# An antibody Fv against a UPF0011 methylase family protein

The binder covers a mostly helical surface and the short C-terminal tail of its target, a tetrapyrrole (corrin-porphyrin) methylase family protein, UPF0011, from the Terrabacteria group. The sequence used may be just one domain of that protein.

Target sequence: MIQQGDVPLKGEFVILIEGAKANNEISWFDDLSINEHVDHYIQTSQMKPKQAIKKVAEERQLKTNEVYNIYHQIN

Starting heavy and light chains: VH: EVQLQQPGPVLVKPGASVRMSCKASGYFDPSAFMNWVKQSHGKSLEWIGIILPSNRETKYNQKFKGKATLTVDTSSSTAYMELNSLTSEDSAVYYCTRFSWDFDSDERKHYWGQGTSVTVSS VL: DVVLTQTPLSLPVNIGDQASISCKSTKSLVKSPEFTKLDWYLQKPGQSPQLLIYLVSNRASGVPDRFSGSGSGTDFTLKISRVEAEDLGVYYCFQTLDPNTFGSGTKLEIK

A model of the two together, with the target as the first chain:
């Protein structure tokens, strides 16, 4: 396992996480709230908010609409 | 189509507690938050708090921390609010309300109960 | 603690007038680009509140285009271009940034 931190300063850990087999061991976002996970992509990857929400939903295996509602209604 | 059913008026004594229900008809979306709102007679709306049914996470207006407790029973599609140590200041109509947001359309759906009138009398 | 202050508290109008209601927040309501967390509600006499405008300027389904919302950051405005009898009631701004808070309310009433 090559996980070094929850939110890396710059990108390489994100690439490695995306290339690994999902959900086997540890995900870099395990300690993040859904809001923090969405904001990560907005802030560090310059994603538009809806793109970030969709990506978070995919990574967490949640419905996109569930992530959308959580993002809007709980900080 | 969701309707929120709240009980009719209640009369309670000072110092008592009351627990009121808000039953959702139709399907109960566990990602749809339930909010509670107070409206004293002739006054503005006050938000009390919010609960997420899927994980029971809550947030409260600081004014109502210690006064109100929000819970949910997902098997019966019912949310509850308990108010403790009632005083005349707690006499009001209490609404449950539910908001949901559609990702694709950005449509906001909103549902309000008809309100439960609570009267605290000496 | 976010406080929303509405002005005026009472707004007497004639049918057909334009109406304008201000809502000011003690903190910026911007959560992220595209999401400024300010909504508007109308409570007609004897009714539960109903959503008019969400995220500053988007009309809820079924809301006539005579209602418009605008603003940014901390200052927001709801306008009604031609008041009709069915528009009378109390208008509330509502912030959903953290935690949720209603504004003080503005009663729209016949002059």
């Amino acid at each position: 396992m090559i996980q070094q931190g929850d939110v890396p300063l710059k990108g390489e850990f994100v690439i490695l996480i995306e290339g690994a087999k999902a959900n086997n061991e540890i995900s870099w976002f395990d300690d993040l709230s859904i809001n923090e996970h969405v904001d990560h992509y907005i802030q560090t990857s310059q994603m538009k908010p809806k793109q970030a929400i969709k990506k978070v939903a995919e990574e967490r295996q949640l419905k996109t609409n569930e992530v959308y509602n959580i993002y809007h209604q709980i900080n | 189509e969701v309707q929120l059913q709240q009980p009719g008026p209640v009369l309670v004594k000072p110092g008592a507690s009351v627990r009121m229900s808000c039953k959702a008809s139709g399907y109960f979306d566990p990602s749809a938050f339930m909010n509670w709102v107070k409206q004293s007679h002739g006054k503005s709306l006050e938000w009390i708090g919010i609960i997420l049914p899927s994980n029971r996470e809550t947030k409260y207006n600081q004014k109502f921390k210690g006064k109100a407790t929000l819970t949910v029973d997902t098997s019966s599609s019912t949310a509850y609010m308990e108010l403790n140590s009632l005083t005349s200041e707690d006499s009001a109509v209490y609404y449950c309300t539910r908001f949901s947001w559609d990702f694709d359309s950005d449509e906001r759906k909103h549902y309000w109960g008809q309100g439960t009138s609570v009267t605290v009398s000496s | 603690d976010v406080v929303l202050t509405q002005t005026p508290l009472s707004l007497p109008v004639n049918i057909g007038d334009q109406a304008s209601i201000s809502c000011k927040s003690t903190k910026s309501l911007v959560k992220s680009p595209e999401f400024t967390k300010l909504d508007w509600y109308l409570q007609k006499p004897g009714q539960s509140p109903q959503l008019l405008i969400y995220l500053v300027s988007n009309r809820a389904s079924g809301v006539p285009d005579r209602f418009s919302g605008s603003g940014s950051g901390t200052d927001f405005t709801l306008k009604i271009s031609r008041v009709e009898a069915e528009d009378l009631g109390v208008y509330y701004c509502f912030q959903t940034l953290d935690p949720n808070t209603f504004g003080s309310g503005t009663k729209l009433e016949i002059k």

Residues are numbered sequentially along each chain, not by an antibody scheme. All structures and effects on binding here are computed, so they are plausible guesses rather than measurements.

## Heavy CDR-H2 and light CDR-L3, by the target's tail

Heavy N55, in CDR-H2, has no lasting contact with the target. How does binding shift, if at all, with heavy N55L?

It is predicted to shift upward, and this design becomes the running best. The leucine makes no lasting contact either, but heavy K59 gains a hydrogen bond to the backbone of target N75. The benefit may be indirect, coming from how the loop sits.

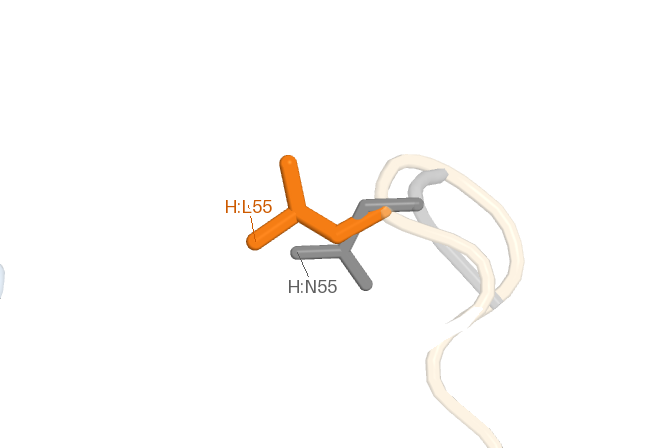
Heavy N55L, with the old side chain gray and the new one orange; target residues, blue in close-ups, are too distant to appear here. The close-ups each come from a single predicted structure, whose polar contacts are dashed; some don't hold up in repeat predictions, and the text doesn't count them.

Light L97, in CDR-L3, hydrogen-bonds through its backbone to target N75. Is light L97Y a poorer binder than the running best?

No, it is predicted to be equivalent, and leucine stays. Tyrosine makes the same bond, which needs no particular side-chain group.

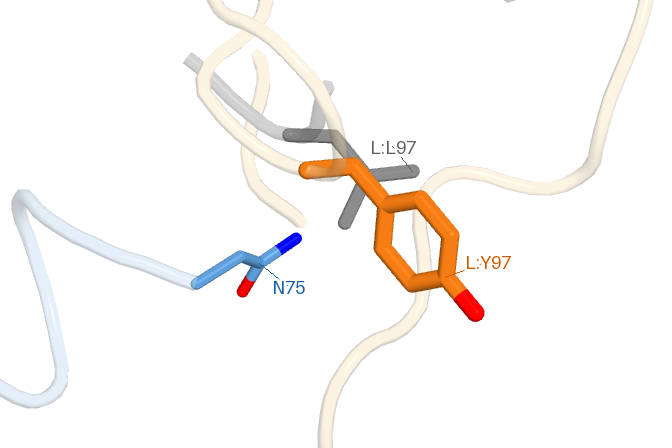
Light L97Y beside target N75.

Heavy L52, in CDR-H2, only grazes target I70 and I74. After heavy L52Y, how well does the antibody bind?

About as well as before, by prediction, so the swap is dropped. The larger ring rests against both isoleucines, but covering more of this hydrophobic patch seems to add little.

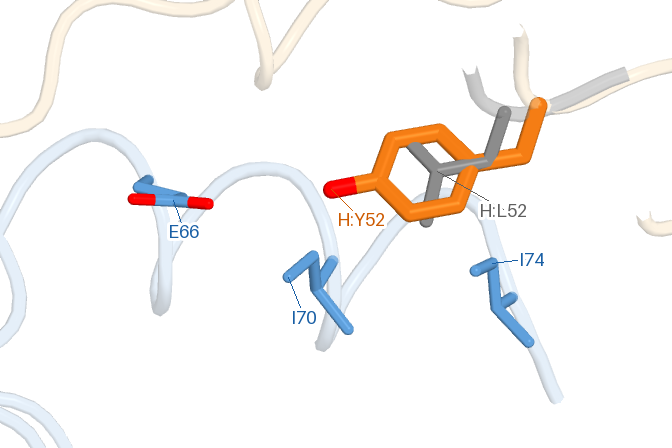
Heavy L52Y with target E66, I70 and I74.

## The CDR3 loops, facing the target's helices and tail

Heavy D106, in CDR-H3, forms a salt bridge with target K50 and a hydrogen bond to target Y68. What is the verdict on heavy D106E: tighter, looser or the same?

The same, as computed, and aspartate stays. The longer glutamate keeps the salt bridge but loses the hydrogen bond, suggesting that the charge pair matters more.

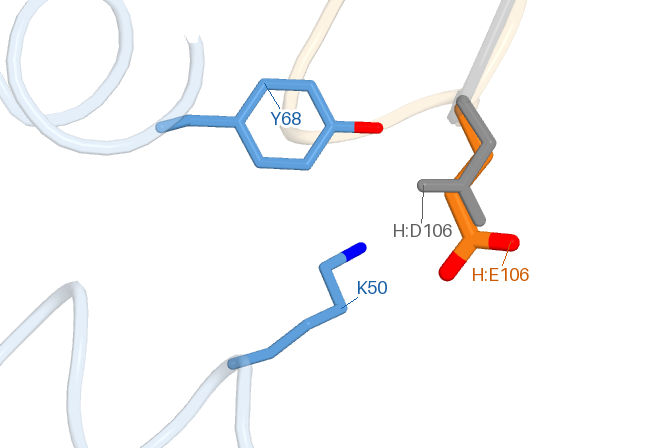
Heavy D106E with target K50 and Y68.

Heavy F103, in CDR-H3, nestles among target K50, I53, T64, N65 and Y68, and its backbone hydrogen-bonds to K50 and N65. Which way, if any, does heavy F103L move binding?

Predicted binding moves sharply downward, and the swap is rejected. Leucine touches only target T64 and Y68, and both backbone bonds disappear. A new bond from light K31 to the backbone of target I74 does not compensate. Leucine is hydrophobic too, but probably lacks the ring's reach and flat face.

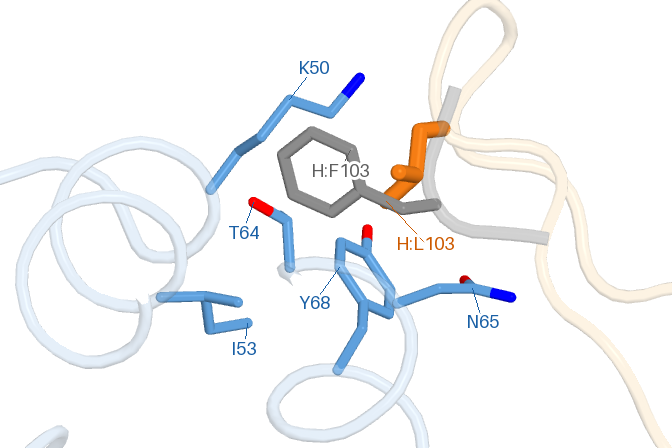
Heavy F103L among target K50, I53, T64, N65 and Y68.

Light L97 meets target N75 through a backbone hydrogen bond. Does light L97K bind more poorly than the running best?

No, it is modelled as an equivalent binder and is not kept. The backbone bond persists, and the added positive charge finds no steady partner on the target.

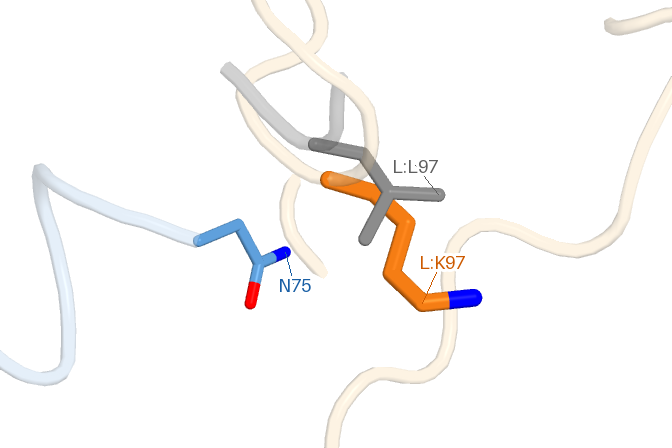
Light L97K beside target N75.

With that same leucine and its backbone bond to target N75 as the starting point, how well does light L97F bind?

The prediction is about as well as before, so leucine remains. Phenylalanine preserves the bond, while light K31 loses its bond to the backbone of target Y71 at no evident net cost.

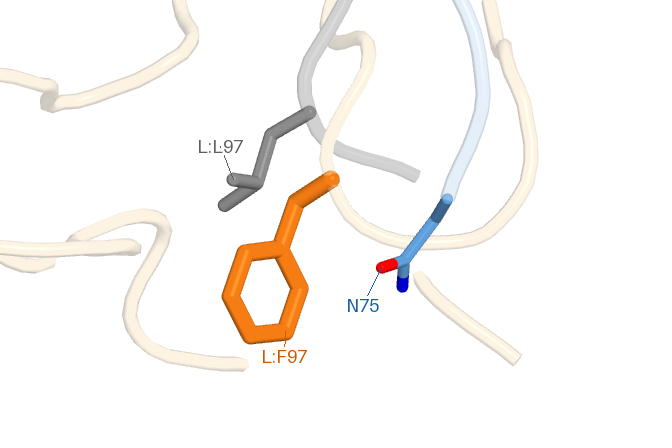
Light L97F beside target N75.

Heavy D106 pairs with target K50 and hydrogen-bonds to target Y68. Is binding tighter, looser or the same with heavy D106P?

Looser, by prediction, and the design is set aside. Proline has no stable target contact, and heavy F103 no longer rests against target N65. The missing charge is a likely cause, and proline's rigid backbone may also disturb the loop.

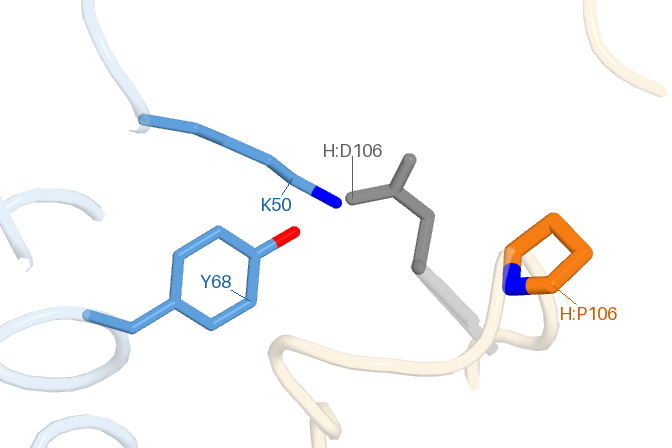
Heavy D106P with target K50 and Y68.

Heavy F103 lies against target K50, I53, T64, N65 and Y68. Does binding shift with heavy F103A, and if so, how?

It shifts far downward in the prediction, so phenylalanine stays. Alanine reaches only target T64 and makes neither backbone bond. Hydrogen bonds from heavy D106 to target Y68 and from light K31 to the backbone of target Y71 also go.

Heavy N35 and R108 gain hydrogen bonds to target Q73 and H72 respectively, and light F35 meets target I53. The interface appears to rearrange without making up for the missing ring.

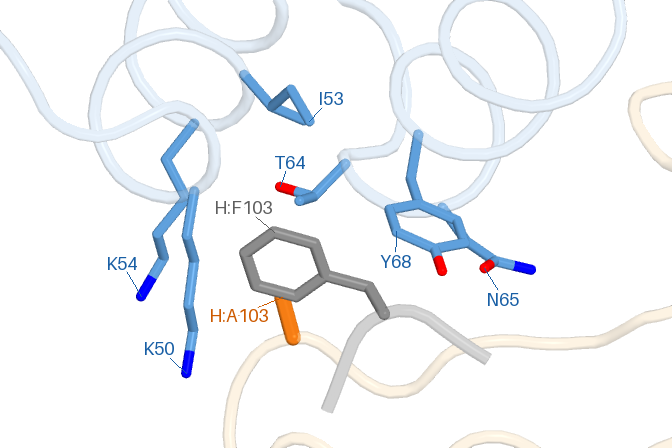
Heavy F103A among target K50, I53, K54, T64, N65 and Y68.

Heavy D106 offers its carboxylate to target K50 and Y68. Is heavy D106Y a poorer binder than the running best?

Yes, it is predicted to be far poorer and is discarded. Tyrosine leans on both target residues but makes neither the salt bridge nor the hydrogen bond, and heavy K59 loses its bond to the backbone of target N75. Packing apparently cannot replace the charge, and the extra bulk may shift the binder.

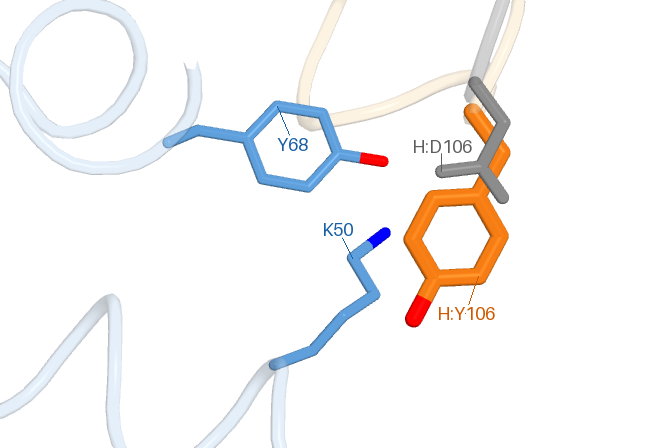
Heavy D106Y with target K50 and Y68.

Heavy F103 spans from target K50 and I53 to target T64, N65 and Y68. After heavy F103H, how well does the antibody bind?

Much less well, as modelled, and the swap is dropped. Histidine touches only target T64, both backbone bonds vanish, and heavy W101 loses its backbone bond to target N65. A smaller, more polar ring seems unable to fill this site and hold the loop in place.

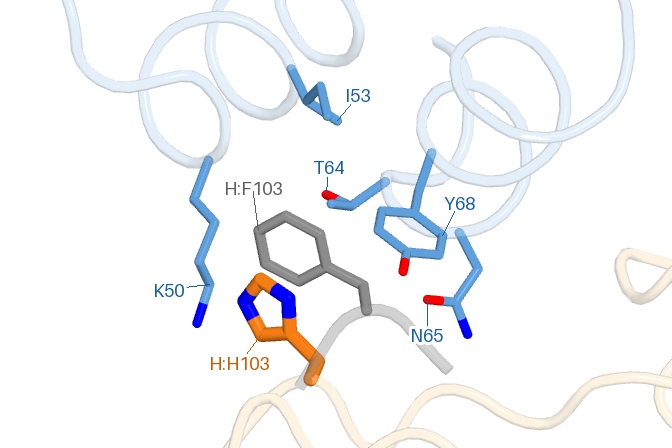
Heavy F103H among target K50, I53, T64, N65 and Y68.

Heavy R108, in CDR-H3, hydrogen-bonds to target Y68 in the starting design but has no persistent target contact in the running best. What is the verdict on heavy R108K: tighter, looser or the same?

Tighter, by prediction, making heavy N55L/R108K the running best. Lysine has no persistent contact either, but heavy D106 now presses against target K50, and light F35 against target Y68. A slimmer side chain of the same charge may let its neighbours settle closer.

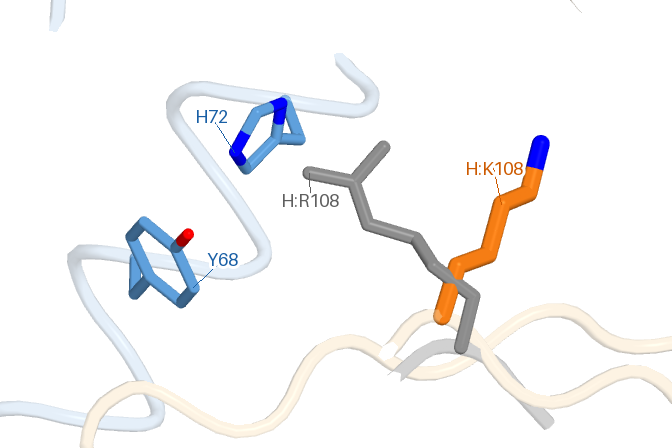
Heavy R108K with target Y68 and H72.

In this running best, light L97 still bonds through its backbone to target N75. How does binding shift, if at all, with light L97Y on this background?

It is computed to shift downward, so leucine stays. The backbone bond survives, heavy L52 gains contact with target I70, and heavy S54 hydrogen-bonds to target E66. However, heavy D106 loses its packing against target K50, and light K37 loses a hydrogen bond to target H72. Those losses may outweigh the gains: a swap that is neutral on one background need not be on another.

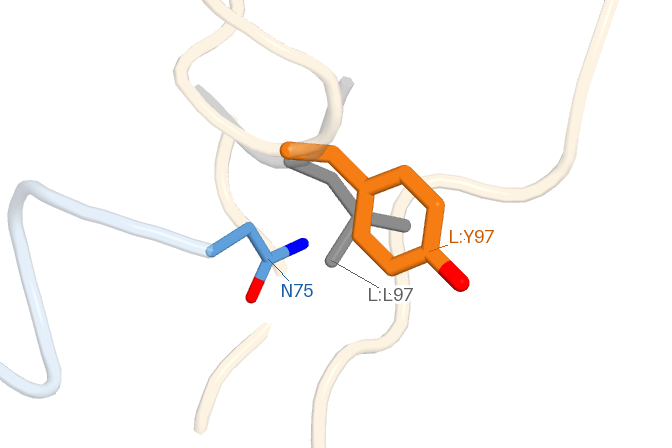
Light L97Y beside target N75.

Light D98, also in CDR-L3, just brushes target N75. Is light D98N a poorer binder than the running best?

No, its predicted binding is equivalent, and it is not adopted. Asparagine makes no regular target contact, so neither the charge nor that faint touch seems to count for much.

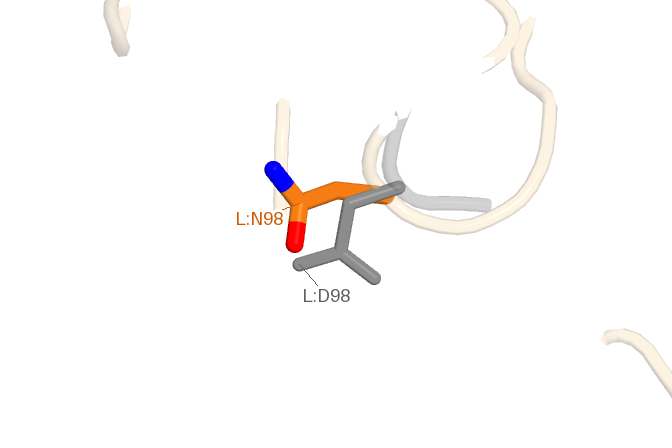
Light D98N, with no target residue near enough to draw.

## Heavy CDR-H1 and CDR-H3, along the target's C-terminal helix

Heavy P30, in CDR-H1, has no consistent contact with the target. After heavy P30S, how well does the antibody bind?

It is expected to bind about as well as before, and proline stays. Serine adds a hydrogen bond to target E66, but such a bond may do little more than replace one with water.

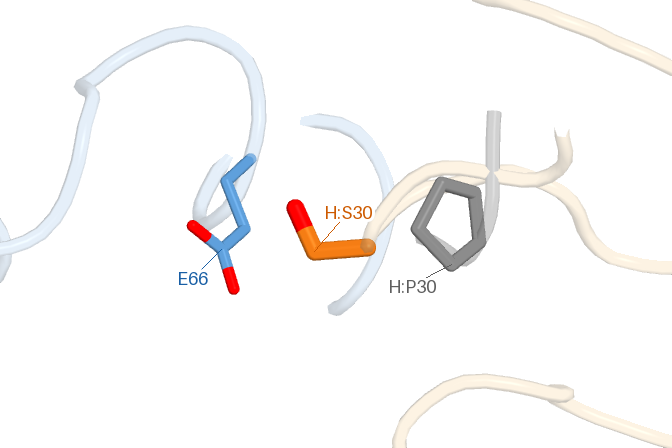
Heavy P30S near target E66, with the old binder laid onto the new pose.

Heavy S100, in CDR-H3, skims target N69 and Q73. Does heavy S100N make binding tighter, looser or the same?

The same, as modelled, so serine remains. Asparagine also reaches target N65, but its contacts are all glancing, probably too faint to matter.

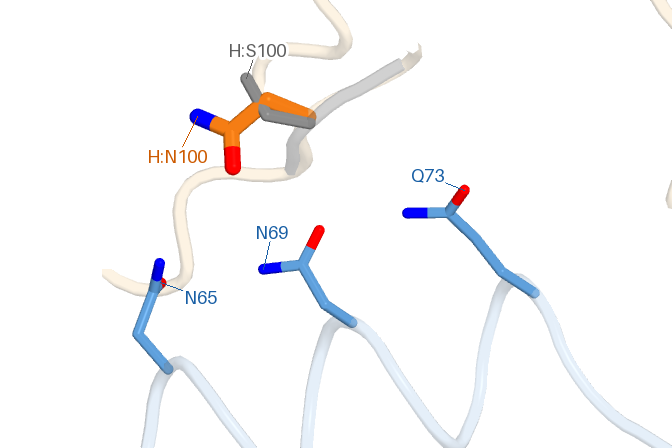
Heavy S100N with target N65, N69 and Q73.

Heavy F33, in CDR-H1, lies across target N69, I70, Q73 and I74. Which way, if any, does binding shift with heavy F33V?

No real shift is predicted, and the swap is not kept. Valine retains target Q73 and I74 while giving up N69 and I70, which suggests that the ring's extra reach is dispensable here.

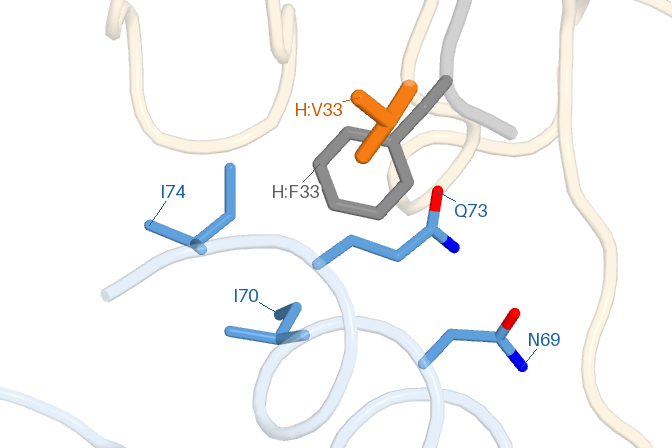
Heavy F33V with target N69, I70, Q73 and I74.

Heavy F99, in CDR-H3, hydrogen-bonds through its backbone to target Q73. Is heavy F99Y a poorer binder than the running best?

No, it is computed to be equivalent, and the running best stands. Tyrosine keeps the bond and also rests against target Q73, apparently to little effect.

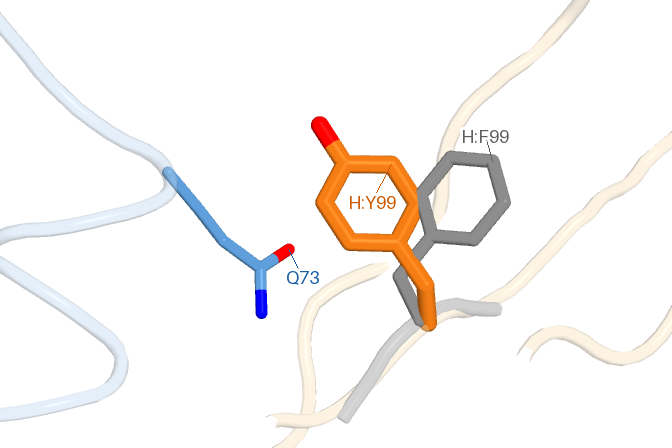
Heavy F99Y beside target Q73.

## The whole interface

The best design overall is heavy N55L/R108K, with the light chain unchanged. It is predicted to bind far better than the start, though confidence in its modelled interface is only moderate.

Final sequence: VH: EVQLQQPGPVLVKPGASVRMSCKASGYFDPSAFMNWVKQSHGKSLEWIGIILPSLRETKYNQKFKGKATLTVDTSSSTAYMELNSLTSEDSAVYYCTRFSWDFDSDEKKHYWGQGTSVTVSS VL: DVVLTQTPLSLPVNIGDQASISCKSTKSLVKSPEFTKLDWYLQKPGQSPQLLIYLVSNRASGVPDRFSGSGSGTDFTLKISRVEAEDLGVYYCFQTLDPNTFGSGTKLEIK

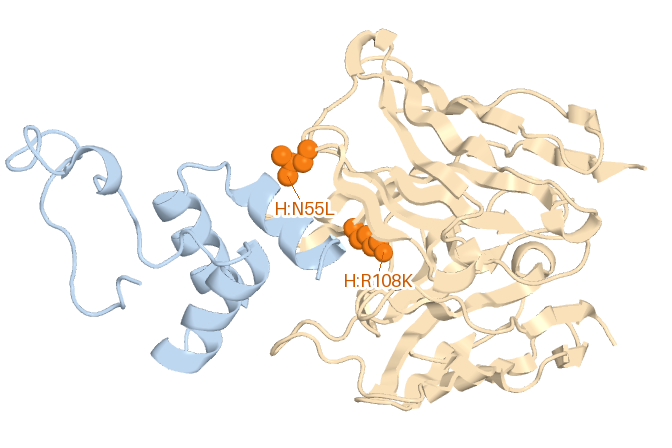
The final complex, with the target pale blue, the binder pale orange and the side chains that differ from the start as orange spheres.

What does this target want from a binder?

Above all, the predictions favor phenylalanine at heavy 103, seated among target K50, I53, T64, N65 and Y68, and an acidic residue at heavy 106 to pair with target K50. They also favor leucine at heavy 55 and lysine at heavy 108, both apparently acting indirectly.

Heavy W101 lines the target's C-terminal helix, light F35 covers target P49, Y68, Y71 and H72, and light K31 and K37 supply hydrogen bonds near the helix's end. These aromatic residues and lysines are never swapped, so the case for them rests on modelled contacts alone. Heavy 99 and light 97 bond through their backbones, and heavy 33 tolerates valine. Extra contacts at heavy 30, 52, 99 and 100 bring no clear predicted gain.

The predictions argue against tyrosine at light 97 once heavy K108 is present, against proline or especially tyrosine in place of the acid at heavy 106, and strongly against a smaller or more polar side chain at heavy 103.